# Side-chain preferences at an antibody interface with Pli1

The starting design is an antibody Fv modeled against the E3 SUMO-protein ligase Pli1 of Schizosaccharomyces pombe. It sits across a short helix and the neighbouring loops, with VL mainly on the helix and VH spanning both.

Target sequence: YSRPFAPVVHSRIRFRKSPFYDILEQFNAPFVVPACVGTRNTISFSFHVTPPALSKLLNDPKQYRVYLFSTPSETIGFGNCLMEFPTPQMELRINNQVAHANYRRLKGKPGTTNPADITDLVSKYAGPPGNNVVIYYMNSTKSYSVVVCFVKVY

Starting design: VH: EVQLVESGGGLVQPGGSLRLSCAASGFTFSDNYIHWVRQAPGKGLEWVAYITPYTGYTRYADSVKGRFTISADTSKNTAYLQMNSLRAEDTAVYYCARWSENAFDIWGQGTLVTVSS VL: DIQMTQSPSSLSASVGDRVTITCRASQDINNYVAWYQQKPGKAPKLLIYHASSLQSGVPSRFSGSRSGTDFTLTISSLQPEDFATYYCQQYDDLPHTFGQGTKVEIK

Folding the sequences together gives this model.
């Protein structure tokens, strides 16, 4: 049992605007990936594709994508969050399949890390059953907040 | 035959409660979005809520948040709409409908809820 | 919320007439529009999805089109069974929203 859902305050992360995509919808409340120094950790969570987003993924898959974003948890209250993965020493799996992403940033250029495009791993028939995210990682010196977003790409 | 059947409508006083049921047959219930859409007498259609029956994920229209709860029992292929703190403006025929990729392709016959003193 | 402004609110037509009904969206919604037919005391029935795709089992006299934010349902030759109320619906974003309806009556 539990009471009906109460509004979650500050459940959306405001990332720095990109010329390459617009974030249309955030599918999950920010999921915390705790700091993990000198050890390994595994975390998992789920997200659900909404009916409008599913329709767009099915009808216009080159234009609409599903991206996984990450930013240091300490920064999410300030806006203009920069895309940054917890550590280069990580593996992302979506529905038990390895996602291919570049987890490092260009030297000396904050905000040059791309979100992970996980669209091809998100089954268009898995919307109602949900999608599973697993992150294996080590040597993250900060806590990170992770969200999966629906985007329009240009 | 693919079918949705609503039940549980009736007359209720303001502030009262009702629970609607939506029994599904002829398709895989847990693989589909199940929605409630309502229509006030002589008026148009208004989306109310949906559920993903397998995982229980839900979304609600602002007009019903905090008062209505949608749920599902996959063992009975049935969705429910618990309506609390009912108001006169909640008076409507309530339809359950299946969202099929691009539209509401299957609708039940509807069940009337009347909120009146 | 995305508003769908449907016109006309009603129209009278004869069997065999070409009938057009329009919806205007309050913002760009691409092709994410569906059209429904509803007869008195009955549930809505899906006719058109994705602006112009005909639902299985729906007669070919029904068609849908888009010009920008304007969407049109056309009945090329009205039949006696087509006297009903028609609704457009956007599904570009939640909440799903419907036009106010167009009642098609026999002249």
């Amino acid at each position: 049992y539990s009471r009906p859902f109460a509004p979650v305050v500050h459940s959306r992360i405001r990332f720095r605007k990109s010329p390459f995509y617009d974030i249309l919808e955030q599918f999950n409340a920010p999921f915390v990936v705790p700091a993990c120094v000198g050890t390994r950790n595994t975390i998992s969570f789920s997200f659900h594709v909404t009916p409008p987003a599913l329709s767009k993924l099915l009808n216009d898959p080159k234009q609409y994508r599903v991206y996984l974003f990450s930013t240091p948890s300490e920064t999410i209250g300030f806006g203009n969050c920069l895309m940054e993965f917890p550590t280069p020493q990580m593996e992302l799996r979506i529905n038990n399949q390895v996602a291919h992403a570049n987890y490092r940033r260009l030297k000396g250029k904050p905000g040059t890390t791309n979100p992970a495009d996980i669209t091809d791993l998100v089954s268009k028939y898995a919307g109602p059953p949900g999608n599973n995210v697993v992150i294996y990682y080590m040597n993250s010196t900060k806590s990170y907040s992770v969200v999966v977003c629906f985007v329009k790409v240009y | 035959e693919v079918q949705l059947v609503e039940s549980g409508g009736g007359l209720v006083q303001p502030g009262g409660s009702l629970r609607l049921s939506c029994a599904a047959s002829g398709f895989t219930f847990s693989d589909n979005y199940i929605h409630w859409v309502r229509q006030a007498p002589g008026k148009g259609l208004e989306w109310v809520a949906y559920i993903t029956p397998y995982t229980g994920y839900t979304r609600y229209a602002d007009s019903v948040k905090g008062r209505f709860t949608i749920s599902a029992d996959t063992s009975k292929n049935t969705a429910y709409l618990q309506m609390n703190s009912l108001r006169a403006e909640d008076t409507a025929v309530y339809y359950c409908a299946r969202w099929s990729e691009n539209a509401f392709d299957i609708w039940g016959q509807g069940t009337l809820v009347t909120v009146s003193s | 919320d995305i508003q769908m402004t449907q016109s006309p609110s009603s129209l009278s037509a004869s069997v065999g007439d070409r009938v057009t009904i329009t919806c205007r969206a309050s913002q760009d919604i691409n092709n994410y529009v569906a059209w429904y037919q509803q007869k008195p005391g009955k549930a809505p029935k899906l006719l058109i999805y994705h602006a112009s795709s005909l639902q299985s089992g729906v007669p070919s006299r029904f068609s849908g089109s888009r010009s920008g934010t304007d969407f049109t349902l056309t009945i090329s030759s009205l039949q006696p069974e087509d006297f009903a109320t028609y609704y457009c619906q956007q599904y570009d974003d939640l909440p799903h929203t419907f036009g106010q309806g167009t009642k098609v009556e026999i002249k």

All structures and shifts in binding described here come from computation, not experiment. Numbering runs sequentially along each chain and follows no antibody scheme. Binder residues are labelled VH or VL, and unlabelled residues belong to the target.

At one end of the helix, Pro51 meets VH Tyr33, VH Tyr50 and VH Trp99, while Pro52 meets VL Leu94 and VL His96. Further along, Lys56 forms a salt bridge with VL Asp92, and Asn59 a hydrogen bond with VH Asn102. Away from the helix, CDR-H2 reaches His48, Pro128 and Pro129, and VH Arg59 pairs with Glu25.

## CDR-H3 against the helix

The first mutant changes VH Glu101 to Asp. The glutamate rests against Leu58 and hydrogen-bonds through its backbone to Ser55. The model reports severely impaired binding, so the start remains the working design. No reliable placement emerges for the mutant, but a side chain one methylene shorter may lose its reach to Leu58 and hold its charge too near the helix.

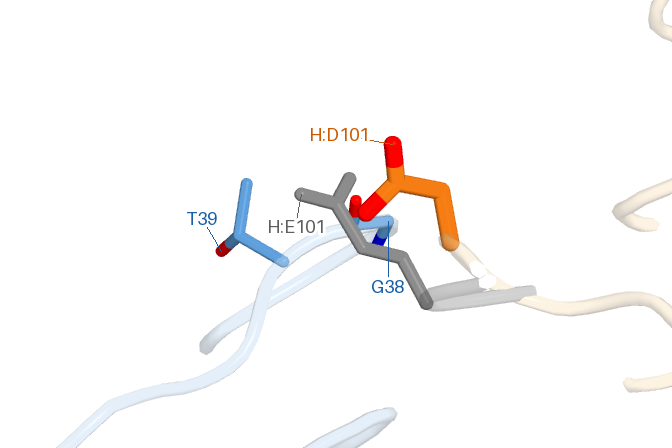
VH Glu101 to Asp, with the old side chain overlaid in gray, the new one in orange, and target Gly38 and Thr39 in blue. Dashes in these pictures mark polar contacts in a single prediction; the text goes by what most predictions agree on, which may be fewer bonds.

The next mutant takes the same neighbour of Ser55 and Leu58, VH Glu101, to Trp. When this is modeled, the complex is greatly destabilized, and the change is dropped. The binding geometry is uncertain, although the broad indole is plausibly too bulky for the space beside the helix.

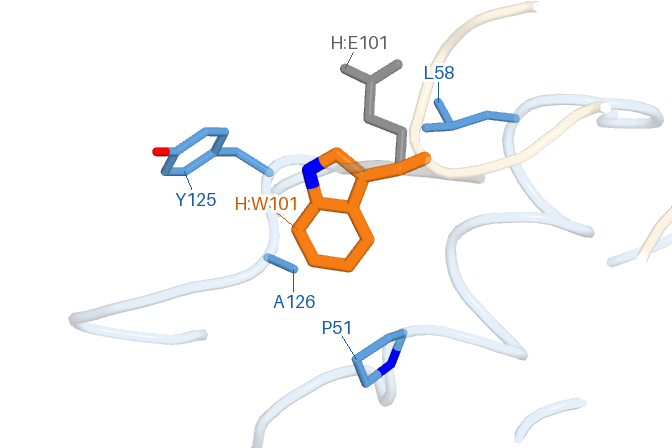
VH Glu101 to Trp, shown with target Pro51, Leu58, Tyr125 and Ala126.

Changing VH Glu101 to Tyr again replaces the side chain lying on Leu58. This is predicted to yield a tighter binder, which becomes the working design. The tyrosine keeps the Ser55 bond and the Leu58 contact and adds Leu54. Nearby, VH Tyr33 shifts from Pro128 to Ala126, and VH Tyr54 replaces VH Thr52 on Pro128. A single uncharged ring probably suits the two leucines better than a carboxylate does, without the bulk of tryptophan.

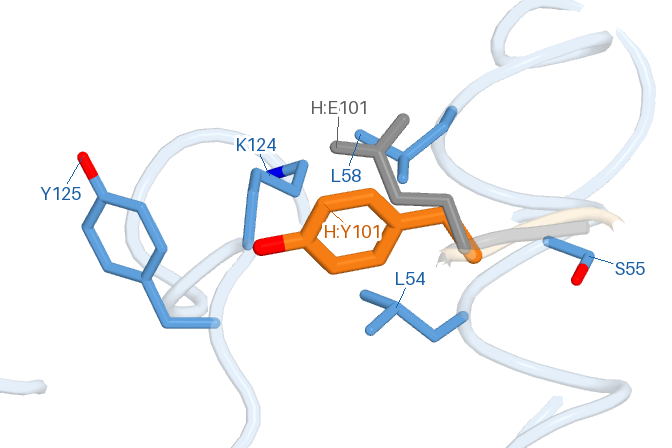
VH Glu101 to Tyr, shown with target Leu54, Ser55, Leu58, Lys124 and Tyr125.

## The ends of the helix and the His48 loop

VL Tyr32, which lies against Lys56 and hydrogen-bonds to Asp60, is changed to His. The mutant is expected to associate far less readily than the working design and is set aside. Its contacts cannot be assigned with confidence. Histidine may be too short to cover the lysine and reach the aspartate at once.

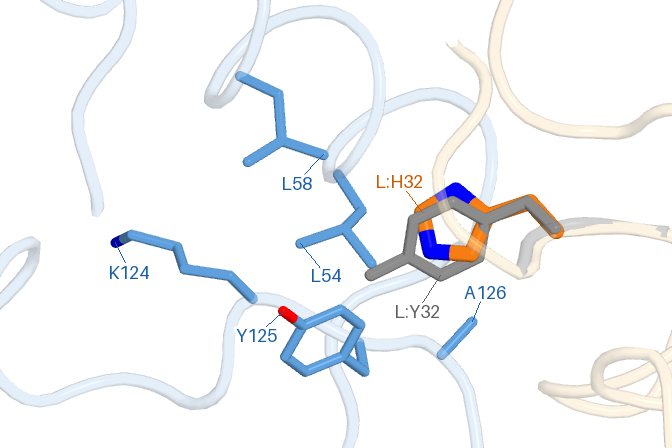
VL Tyr32 to His, with the earlier binder overlaid on the new pose and target Leu54, Leu58 and Tyr125 drawn.

VL His96 to Trp enlarges a ring that touches Pro52. Predicted affinity stays roughly level, and the histidine is retained. The indole covers both Pro51 and Pro52, and VH Asp31 gains contacts with Tyr125 and Gly127. However, the Glu25 salt bridge is lost, and His48 exchanges a hydrogen bond with VH Tyr50 for one with VH Thr55. These gains and losses may cancel.

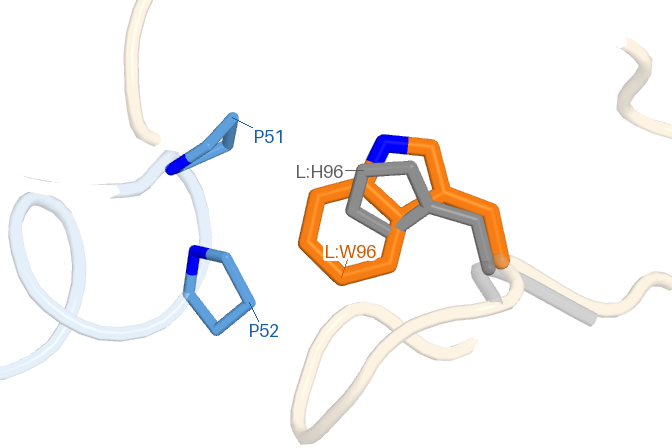
VL His96 to Trp, shown with target Pro51 and Pro52.

VL Asn30 to Met alters a residue that only grazes Asp60, Gln63 and Tyr64. The prediction is that binding falls steeply, so the asparagine stays. The model settles on no dependable arrangement. A longer, nonpolar side chain might suit this polar edge poorly, but such faint contacts do not explain so large a loss.

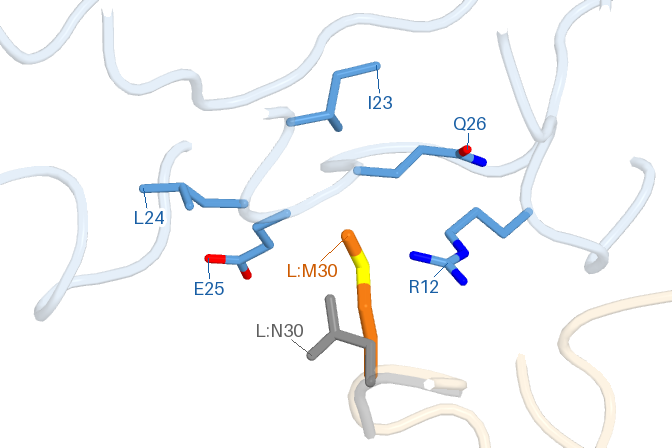
VL Asn30 to Met, overlaid on the new pose with target Arg12, Ile23, Leu24, Glu25 and Gln26.

VL Asp93 to Lys reverses a charge in marginal contact with Pro52. The model indicates greatly impaired binding, and the change is not kept. No trustworthy structure is available to explain this. One possibility is that the new positive charge disturbs the adjacent pairing of VL Asp92 with Lys56.

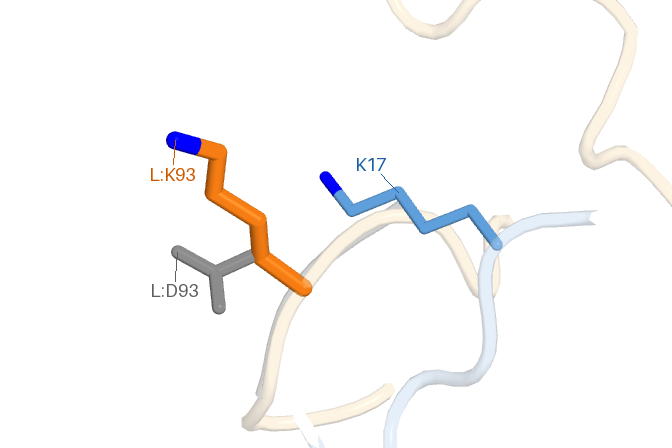
VL Asp93 to Lys, overlaid on the new pose with target Lys17.

VH Tyr57 to Gln removes a ring that leans on His48. The modeled complex is strongly destabilized, leaving the working design as it was. The mutant's position on the target is unresolved, but a flexible amide presumably cannot replace the flat surface that tyrosine offers the histidine.

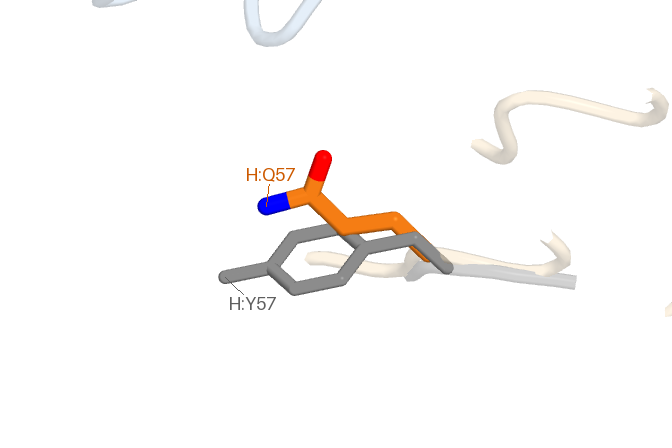
VH Tyr57 to Gln, overlaid on the new pose with no target residue near enough to draw.

VL His96 to Tyr places a different ring at the Pro52 contact. The result is a tighter predicted binder, and the change joins VH Tyr101 in the working design. Tyrosine still touches only Pro52, and VH Trp99 loses its contact with Pro51, so the contacts alone do not account for the gain. The phenol may fit the proline more closely than histidine while avoiding the rearrangement seen with tryptophan.

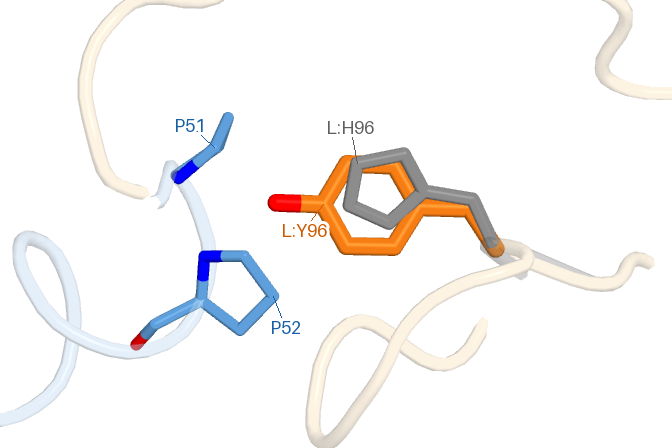
VL His96 to Tyr, shown with target Pro51 and Pro52.

## Paired positions around the helix

One mutant combines VH Tyr33 to Trp with VL His50 to Lys. The tyrosine hydrogen-bonds to the Val49 backbone and contacts Pro51, Leu54 and Ala126, while the histidine rests on Asn59. The mutant is computed to associate much less readily, and neither change is kept. Both new residues preserve the packing, but the Val49 bond disappears, as do the contacts of VH Tyr50 and VH Thr52 with His48. New backbone bonds from CDR-H1 to Ala126 and Gly127 apparently fail to compensate, although the cost cannot be assigned to either change alone.

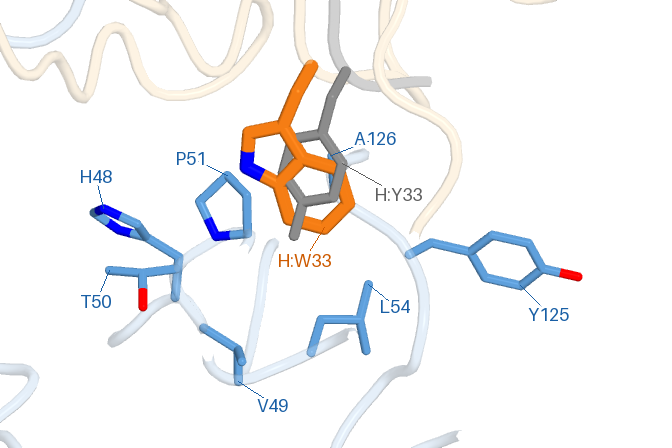
VH Tyr33 to Trp, shown with target residues including His48, Val49, Pro51, Leu54 and Ala126.

Another pairs VH Tyr101 to Ile with VL Tyr32 to Lys. The first tyrosine engages Leu54, Ser55 and Leu58, and the second Lys56 and Asp60. Predicted affinity sinks far below that of the working design, so both tyrosines stay. No binding mode is well defined. Branched isoleucine may fit the leucines poorly, and lysine may be repelled by Lys56, but the effects are not separable.

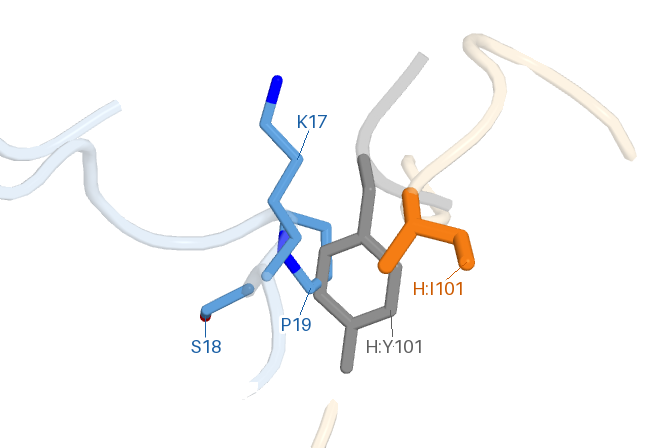
VH Tyr101 to Ile, overlaid on the new pose with target Lys17, Ser18 and Pro19.

VL His50 to Ser, together with VL Tyr96 to Phe, alters the partners of Asn59 and Pro52, respectively. Computed binding goes down, and the pair is discarded. Serine scarcely reaches Asn59, whereas phenylalanine contacts both Pro51 and Pro52. The loss could reflect thinner packing on Asn59, the missing tyrosine hydroxyl, or both.

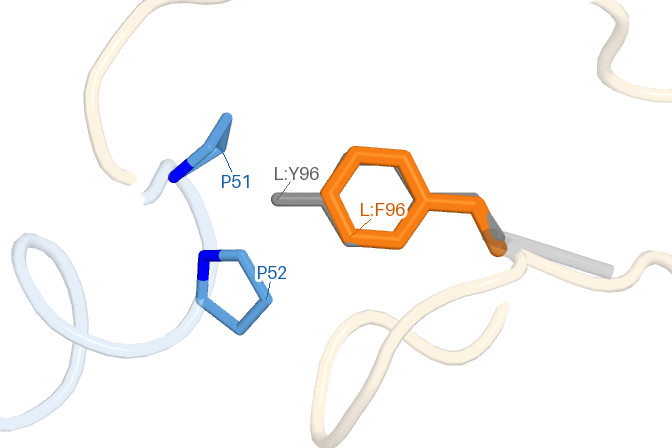
VL Tyr96 to Phe, shown with target Pro51 and Pro52.

VH Asn32 to Tyr is combined with VL His50 to Arg. The asparagine just brushes Ala126, and the histidine lies against Asn59. The model reports improved binding, and both changes enter the working design. Arginine keeps the Asn59 contact, adds a hydrogen bond to it, and forms a salt bridge with Asp60. VH Tyr32 remains peripheral, though VH Tyr101 gains a hydrogen bond to the Ala126 backbone. The guanidinium, which makes polar contacts that lysine and serine do not, is a plausible source of the gain, but neither change is tested alone.

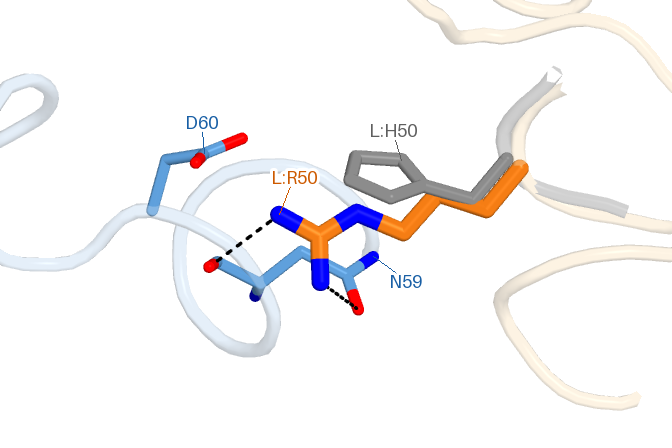
VL His50 to Arg, shown with target Asn59 and Asp60.

VH Tyr50 to Glu is paired with VL Tyr32 to Trp. The VH tyrosine hydrogen-bonds to His48 and touches Pro51, while the VL tyrosine spans Lys56 and Asp60. In the model the complex is heavily destabilized, and the pair is rejected. The new contacts are too uncertain to interpret. Glutamate may place a charge against the proline, and tryptophan lacks the hydroxyl that probably serves Asp60, so either could be responsible.

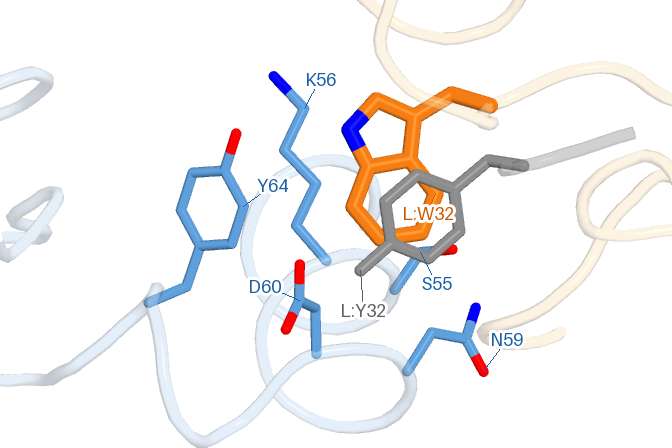
VL Tyr32 to Trp, shown with target Ser55, Lys56, Asn59, Asp60 and Tyr64.

## The interface as a whole

The best design overall carries VH Asn32 to Tyr, VH Glu101 to Tyr, VL His50 to Arg and VL His96 to Tyr. It is predicted to bind far better than the start, and its interface is modeled with confidence.

Final design: VH: EVQLVESGGGLVQPGGSLRLSCAASGFTFSDYYIHWVRQAPGKGLEWVAYITPYTGYTRYADSVKGRFTISADTSKNTAYLQMNSLRAEDTAVYYCARWSYNAFDIWGQGTLVTVSS VL: DIQMTQSPSSLSASVGDRVTITCRASQDINNYVAWYQQKPGKAPKLLIYRASSLQSGVPSRFSGSRSGTDFTLTISSLQPEDFATYYCQQYDDLPYTFGQGTKVEIK

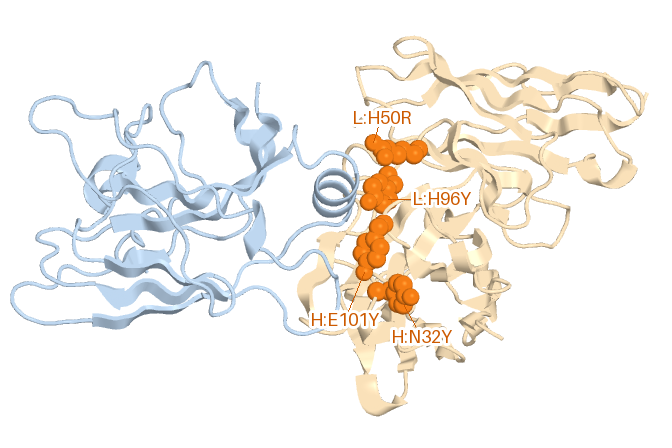
The final complex, with the target in pale blue, the binder in pale orange, and side chains that differ from the start as orange spheres.

The predictions favor tyrosines along the nonpolar part of the Pli1 helix, at VH 101 against Leu54 and Leu58 and at VL 96 against Pro52. They also favor keeping VL Tyr32 across Lys56 and Asp60, and VH Tyr57 on His48. Paired changes give less direct support for arginine at VL 50, facing Asn59 and Asp60, and for VH Tyr33 and VH Tyr50, which combine packing on Pro51 with hydrogen bonds to the preceding loop. Salt bridges from VH Arg59 to Glu25 and from VL Asp92 to Lys56 are present in the final model, though neither binder residue is varied.

The same predictions argue against size for its own sake, since no tryptophan mutant improves on the working design. They also disfavor aspartate at VH 101 and smaller polar replacements for the contacting tyrosines. Even the lightly engaged VL Asn30 and VL Asp93 appear best retained, because methionine at the first and lysine at the second each carry a large predicted cost.